# Minibinder variants against ATP synthase subunit epsilon

The target is F0F1 ATP synthase subunit epsilon from Metamycoplasma.

Target sequence: MAKLFNITINTPDGLYLDEDIQIATFKTSQGYKGIMANATEFTAAIIPSKLILKYGDNTEKIYYVGTGIIHFKDNYMSIIINEISLTPLQKIKFEENEEAKKYSIIEQFSIKRNLIK

Starting binder: SKEILRVLLKLIDKLMAVKESGMSPEEKNRRINELISETRKELEKLFEEESDSPEDIDVRRMAVAMMSIVSEGKNHIPLLRAFKRILESLLAQ

Co-folded model of the target and the binder:
């Protein structure tokens, strides 16, 4: 029997999801990462990507997320993200907000410094 | 670095205080925007001082994410509490 942990997802508009799941898969600066129950504590920035939740019955659900933070401790995962959808996000590809988009935080910071100079 | 985390925690505490205050909705909005603007300026200075270590890069990523979310959102108390818990956990490490 798969062990479960609690996940909450908060957005600027409020609580989006509060469920028990088996595996969460998400993207950080170091690539995609999968977390199961009893993983050690961590915190990471989430970059725009897919968030894949696998449930206790082994069904999976795919969300498309923007920028956020994920924290896991004591079998409780807390995700706070600026946008979440069941369909691909338009903002992942936008260019009018060039400081925030497809770039890493370091690239965004470097671009900002160069543009201001 | 822990200075960036402390600046963010201070912002979160101040935002919660505004949300719990007796100010009008318009005054709350003005104060929240002021706090966000002041914090953004402070973070930009700290970003210039930070190293390129993987840990410092990740802290800056988290700071950018938090600032984006507080700037775009309604800043309901449960969201601010979630941020506070994360920041306190990071500062305790």

All structures and outcomes are computed rather than measured, with each effect inferred by comparing predicted interfaces.

## Around target P12 and I80

The binder mutation L79Q underperforms the starting design in silico. L79, in helix 4, only grazes target N10, T11 and I80, whereas glutamine hydrogen bonds to the T11 backbone. Binder I86 meanwhile loses its packing on target I80. The new bond apparently does not make up for placing a polar group beside this partly nonpolar patch, and the starting design remains the incumbent.

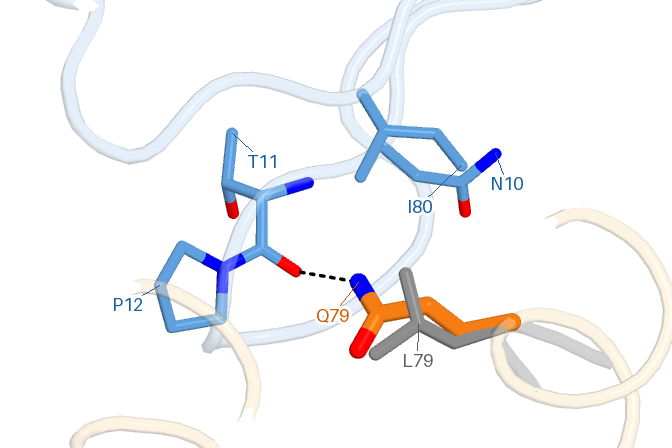
L79Q beside target N10, T11, P12 and I80, with the old binder laid onto the new pose, the old side chain gray, the new one orange and target residues blue. Only one of the repeated predictions is pictured each time, with dashes for its possible hydrogen bonds; some don't hold up in repeat predictions, and the text doesn't count them.

Together, I69M and I86N are strongly disfavored by the calculation. In the incumbent, I69 of helix 3 packs on target P12 and I80 through N82, while I86 of helix 4 rests on target I69, H71 and I80. The variant cannot be placed reliably, so its contacts are unknown. Losing two branched hydrophobic anchors is a plausible cause, though their effects cannot be separated.

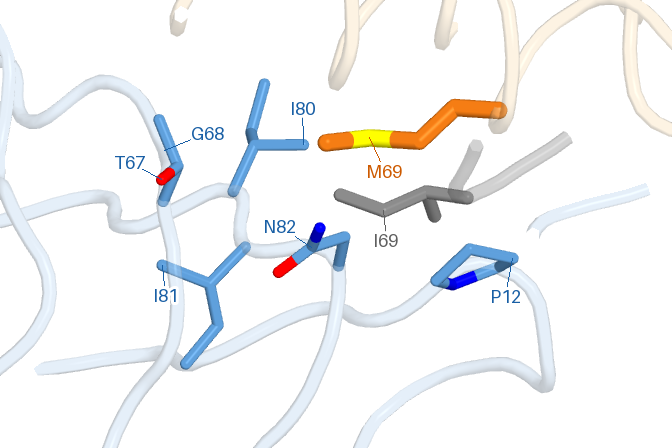
I69M with target P12, T67, G68, I80, I81 and N82.

The L79Y and R85Y variant is predicted to diminish binding sharply. Both helix 4 tyrosines turn glancing contacts into packing, Y79 on target N10 through P12 and I80, and Y85 on target H71 and Y76. However, the binder shifts, and its D58, R61 and M62 lose contacts with target S29, A45 and A44, respectively. The rings may be accommodated at the expense of helix 3.

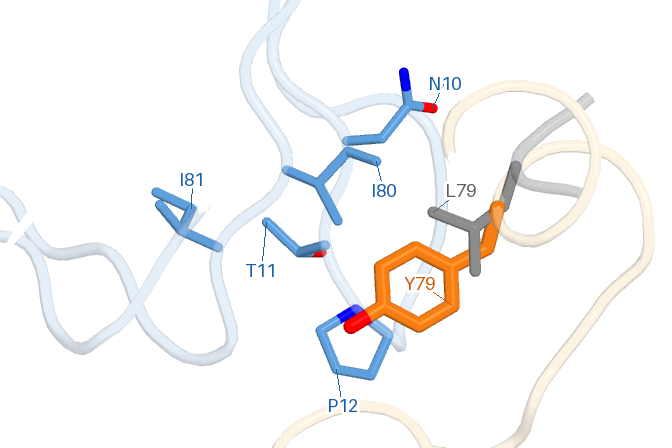
L79Y with target N10, T11, P12, I80 and I81.

## Helix 3 and surrounding positions

Combining I57M with R85L leaves the prediction essentially unchanged. Position 57 in helix 3 has no persistent target contact as either residue, and leucine at 85 gives up only a faint touch on target Y76. Neither side chain appears to contribute much, and the incumbent stays.

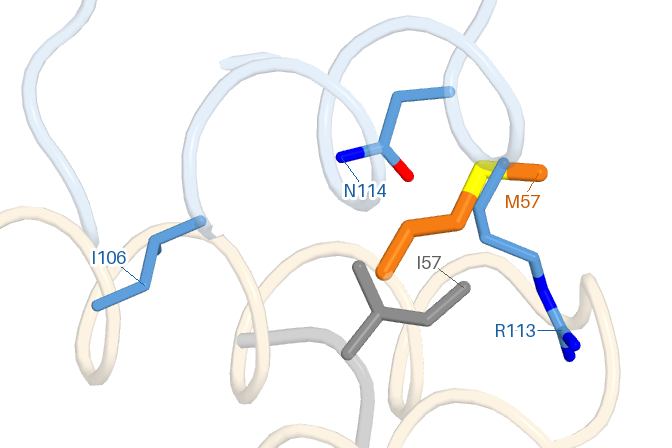
I57M with target I106, R113 and N114.

On its own, I69A is predicted to destabilize the complex severely. Alanine merely brushes target P12 and N82 and no longer reaches I80 or I81. Binder M62 and A65 also lose packing on target A44 and G68, although binder S68 gains a hydrogen bond to N82. A methyl group is probably too small to fill the site and seat helix 3.

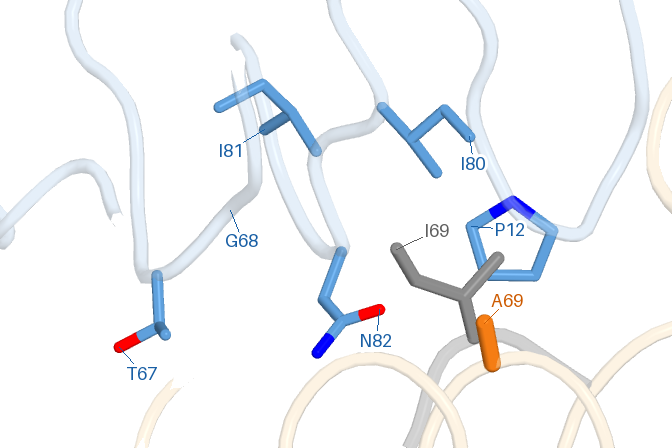
I69A with target P12, T67, G68, I80, I81 and N82.

A variant carrying M62D and S68L in helix 3 is expected to hurt binding. Aspartate keeps methionine's contact with target I69 but loses A44 and A45, while L68 trades a marginal contact with target N82 for packing on T67 and I106. The binder moves, breaking the hydrogen bonds from its D58 to target S29 and from its K74 backbone to target P12. A charge against nonpolar residues may be costly, but either mutation could be responsible.

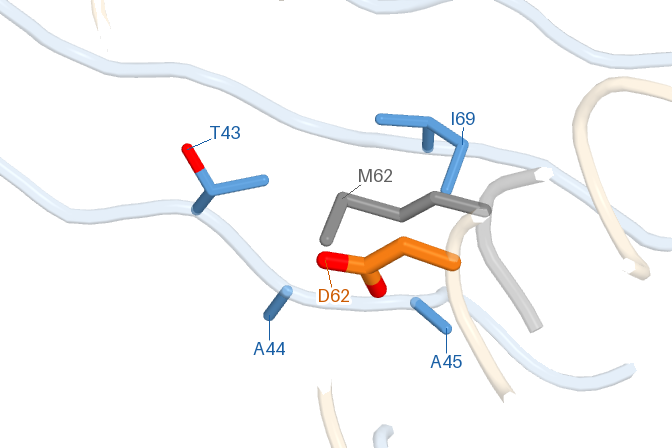
M62D with target T43, A44, A45 and I69.

I69W paired with N75W underperforms by a wide margin in silico. W69 packs on target G68 and I80 through N82 but loses P12, and W75, in the loop after helix 3, finds no lasting partner where asparagine had grazed P12. The pose changes, and binder M62 leaves target A44 and A45. Alongside the alanine result, this suggests that position 69 needs a particular size and shape, although W75 may share the blame.

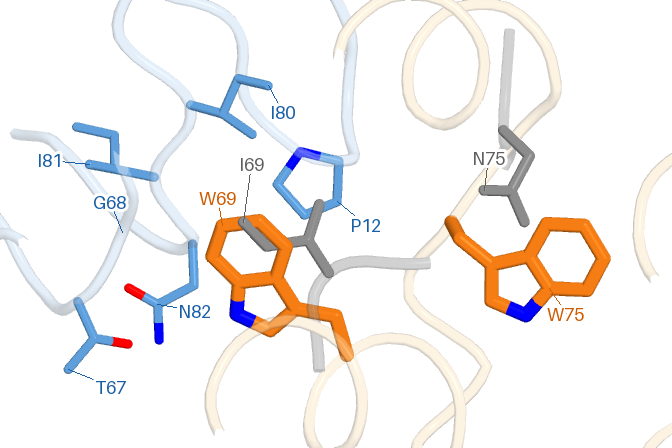
I69W and N75W with target P12, T67, G68, I80, I81 and N82.

The calculation is indifferent to A82T in helix 4. Threonine packs on target I80 as alanine does, while binder I86 loses I80 and binder S89 loses its hydrogen bond to target H71. The site seems to tolerate a slightly larger side chain without rewarding it, so alanine stays.

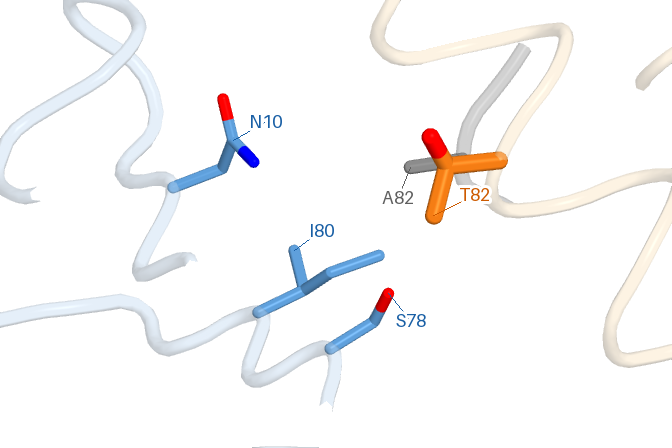
A82T with target N10, S78 and I80.

D13Q has no appreciable predicted effect. Neither side chain at this helix 1 position holds a contact with the target, which likely explains why removing the charge matters little. The mutation is not kept.

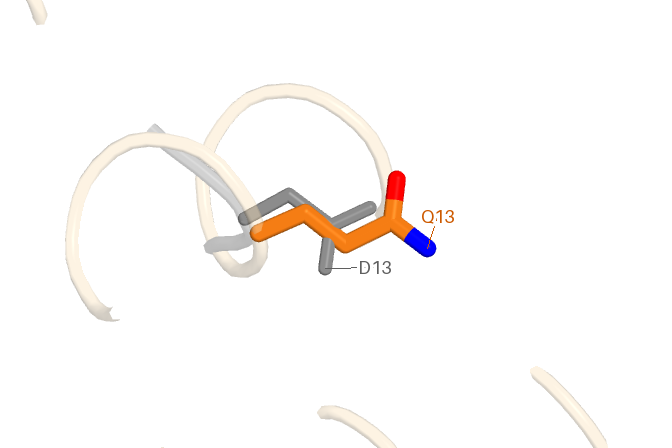
D13Q, with no target residue near enough to be drawn.

Introducing R61E and S68Q into helix 3 is predicted to boost binding. R61 packed on target A45 and I105; glutamate keeps I105 and hydrogen bonds to target S29, replacing binder D58 in that role. S68 barely reached target N82, whereas the longer glutamine packs on and hydrogen bonds to target T67. Binder E44 and R60 gain packing on target R113 and I106, while binder M62 releases A44 and A45. Both new side chains suit the hydroxyl-bearing residues they meet, though neither can be credited alone. This variant becomes the incumbent.

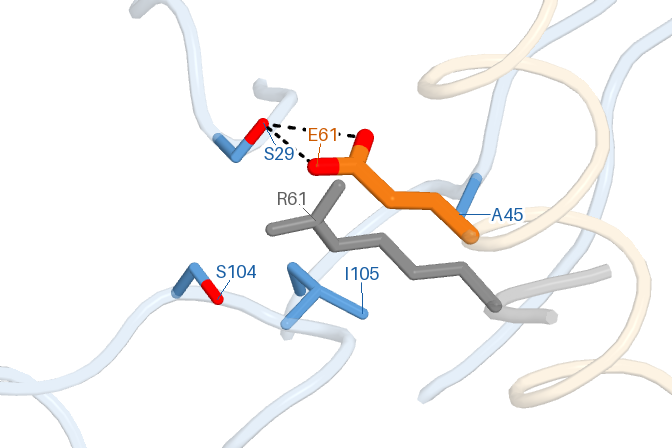
R61E with target S29, A45, S104 and I105.

## Helix 4 and the adjoining loops

Against the new incumbent, L90K with Q93M is disfavored by the calculation. Lysine, in helix 4, retains leucine's packing on target T43 but not H71. Methionine at the C terminus still lies on target E41 but cannot reproduce glutamine's hydrogen bond. Binder R60 also loses target I106. This edge seems better matched by a nonpolar residue at 90 and a polar one at 93.

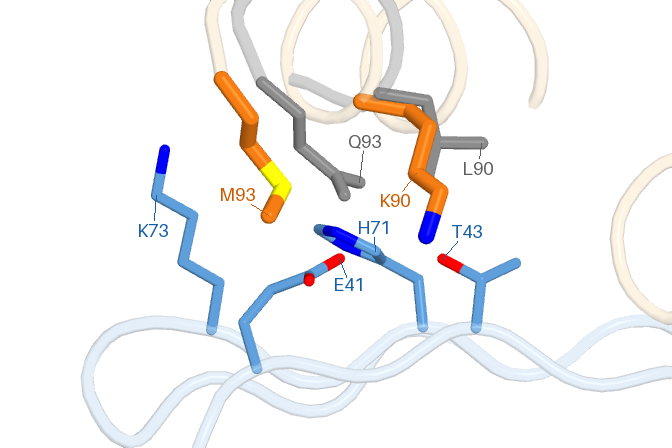
L90K and Q93M with target E41, T43, H71 and K73.

The H76S and I86V variant performs on a par with the incumbent in silico. Loop residue H76 only skimmed target P12 and D13, while S76 hydrogen bonds to the P12 backbone. The shorter V86 holds target I69 and H71 but loses S78 and I80. The gain and loss may cancel, or both may be minor, and neither mutation is carried forward.

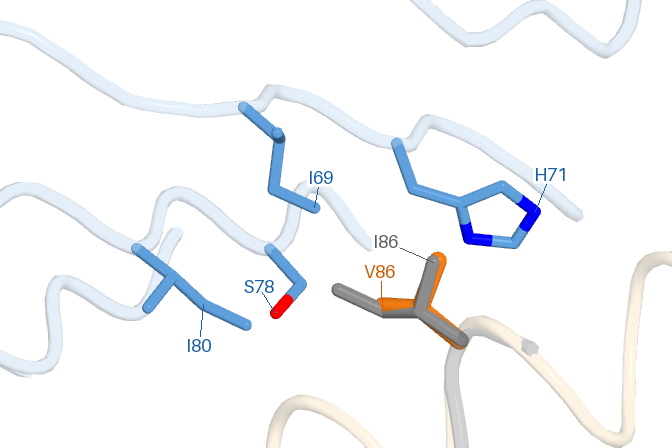
I86V with target I69, H71, S78 and I80.

L79Q, now made in the R61E and S68Q background, is expected to hurt binding badly. Here leucine packs on target T11, P12 and I80. Glutamine keeps I80 and hydrogen bonds to target N82, but leaves T11 and P12. Farther away, binder E44 loses its salt bridge with target R113, and binder R60 leaves I106 and sits near the like-charged R113. The penalty may exceed the earlier one because leucine now has more packing to lose.

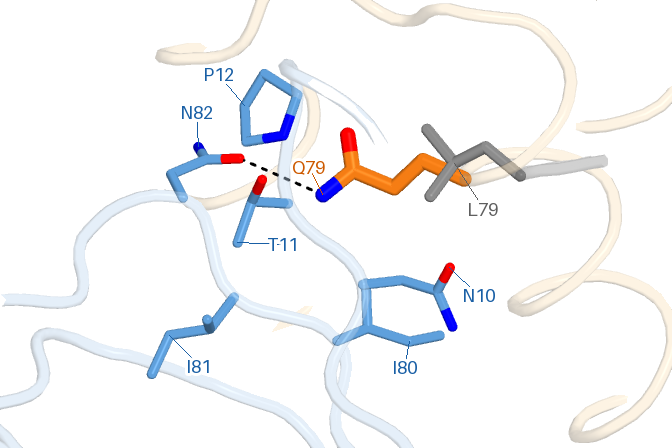
L79Q with target N10, T11, P12, I80, I81 and N82.

## The target's helix and loops

Changing helix 3 with E61D and V64E is predicted to destabilize the complex. Aspartate, one methylene shorter, loses the hydrogen bond to target S29 and the packing on I105, only brushing S29 and A45. V64 packed on target I105 and F109, and glutamate keeps just I105. The salt bridge from binder E44 to target R113 also disappears. Insufficient reach at 61 and a charge against the nonpolar face of the target's helix could both contribute.

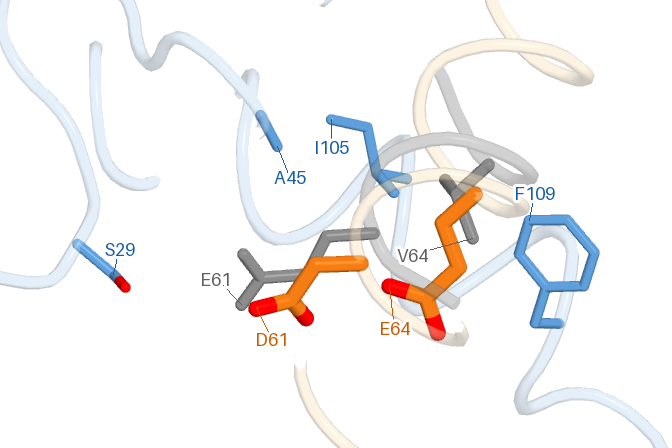
V64E and E61D with target S29, A45, I105 and F109.

V64I together with E72R is predicted to diminish binding greatly. Isoleucine leaves target I105 and F109 and only skims K102. At 72, also in helix 3, arginine exchanges glutamate's hydrogen bond to target N82 for packing on P12 and a salt bridge with target D13. The binder shifts, and its E44 and R60 lose target R113 and I106. The new charge pair apparently cannot offset this disengagement from the target's helix, whichever mutation causes it.

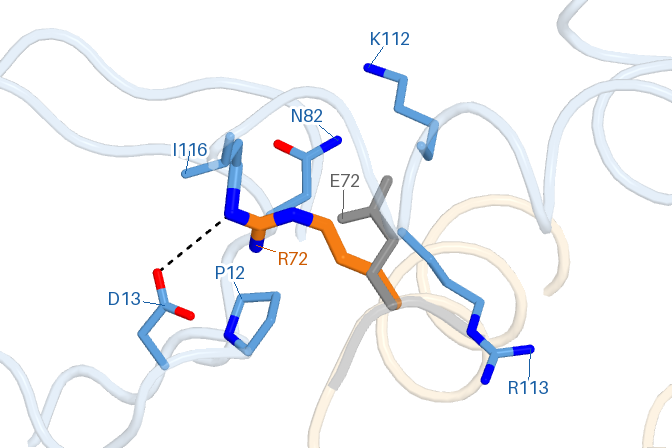
E72R with target P12, D13, N82, K112, R113 and I116, the old binder laid onto the new pose.

The calculation heavily disfavors R40Y combined with S89H. In helix 2, tyrosine packs on target F109, which arginine only grazed. In helix 4, histidine remains loosely placed near target H71 and K73 and loses serine's slight contact with E41. Nearby, binder I86 loses target I69 and S78, and binder L90 loses H71. Loosening of helix 4 may outweigh the aromatic contact, but the pair does not show which mutation drives it.

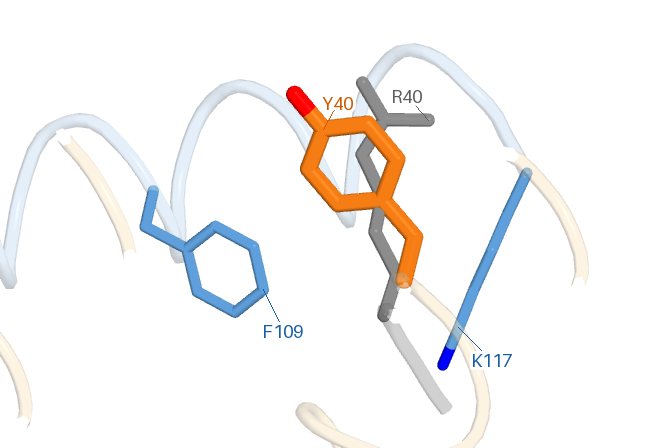
R40Y with target F109 and K117.

K74R outperforms the incumbent in silico. In the loop after helix 3, lysine made only a glancing contact with target D13, whereas arginine packs on target P12. Binder E72 gains packing on target N82, although binder I69 loses target G68 and I80, and binder E44 no longer packs on R113. Arginine's broad, flat end may cover the proline ring better, but the mixed contact changes explain the gain only partly. The mutation is kept.

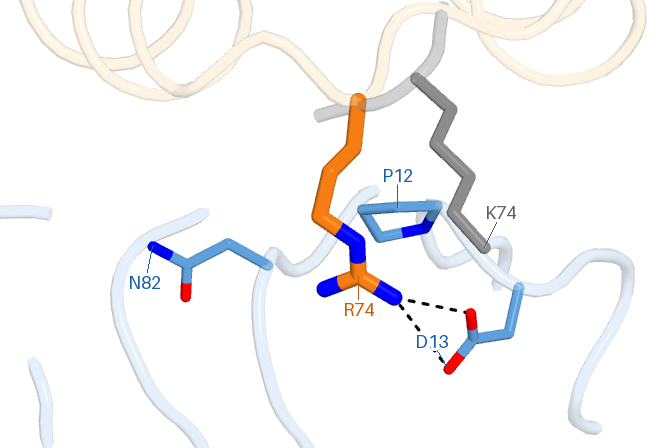
K74R with target P12, D13 and N82.

## What the target wants from a binder

The best design carries R61E, S68Q and K74R. It outperforms the starting binder in silico, and its interface is predicted with confidence.

Best design: SKEILRVLLKLIDKLMAVKESGMSPEEKNRRINELISETRKELEKLFEEESDSPEDIDVREMAVAMMQIVSEGRNHIPLLRAFKRILESLLAQ

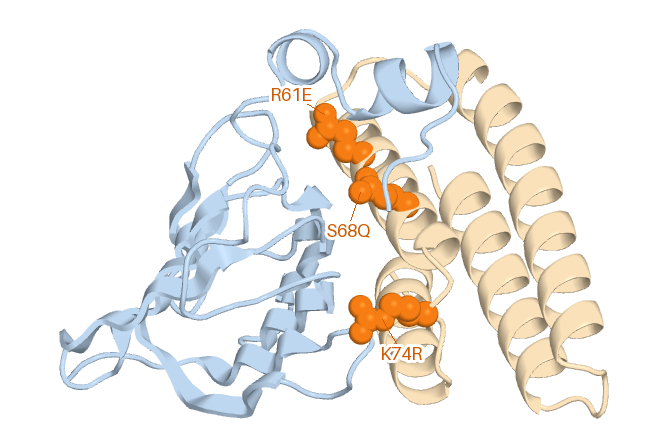
The whole final complex, with the target pale blue, the binder pale orange and side chains that differ from the start as orange spheres.

The predictions favor nonpolar binder side chains of well-matched size at the center. Single mutations support isoleucine at 69, which lies against target N82 in the best design, and leucine at 79, against target T11 and P12. Binder F83 and I86 cover target I69 and I80, a small residue at 82 adjoins I80, and L90 rests on target T43 and H71. Against the target's helix, binder V64 meets I105, I106 and F109, supported by binder R40, R60 and M67.

Around this center, the predictions favor long polar side chains that reach specific partners. Binder E61 and Q68, favored as a pair, hydrogen bond to target S29 and T67, binder E72 and Q93 bond to target N82 and E41, and binder R74 packs on P12. Binder positions 13 and 57 appear to offer little.

The calculations argue against alanine at binder position 69 and glutamine at 79. With less certainty, because the mutations come in pairs, they also discourage charges at 62, 64 and 90, a shorter acid at 61, and bulky aromatics at 69 and 79. A new hydrogen bond, salt bridge or ring contact is generally not expected to help when it displaces established packing on helix 3 or helix 4.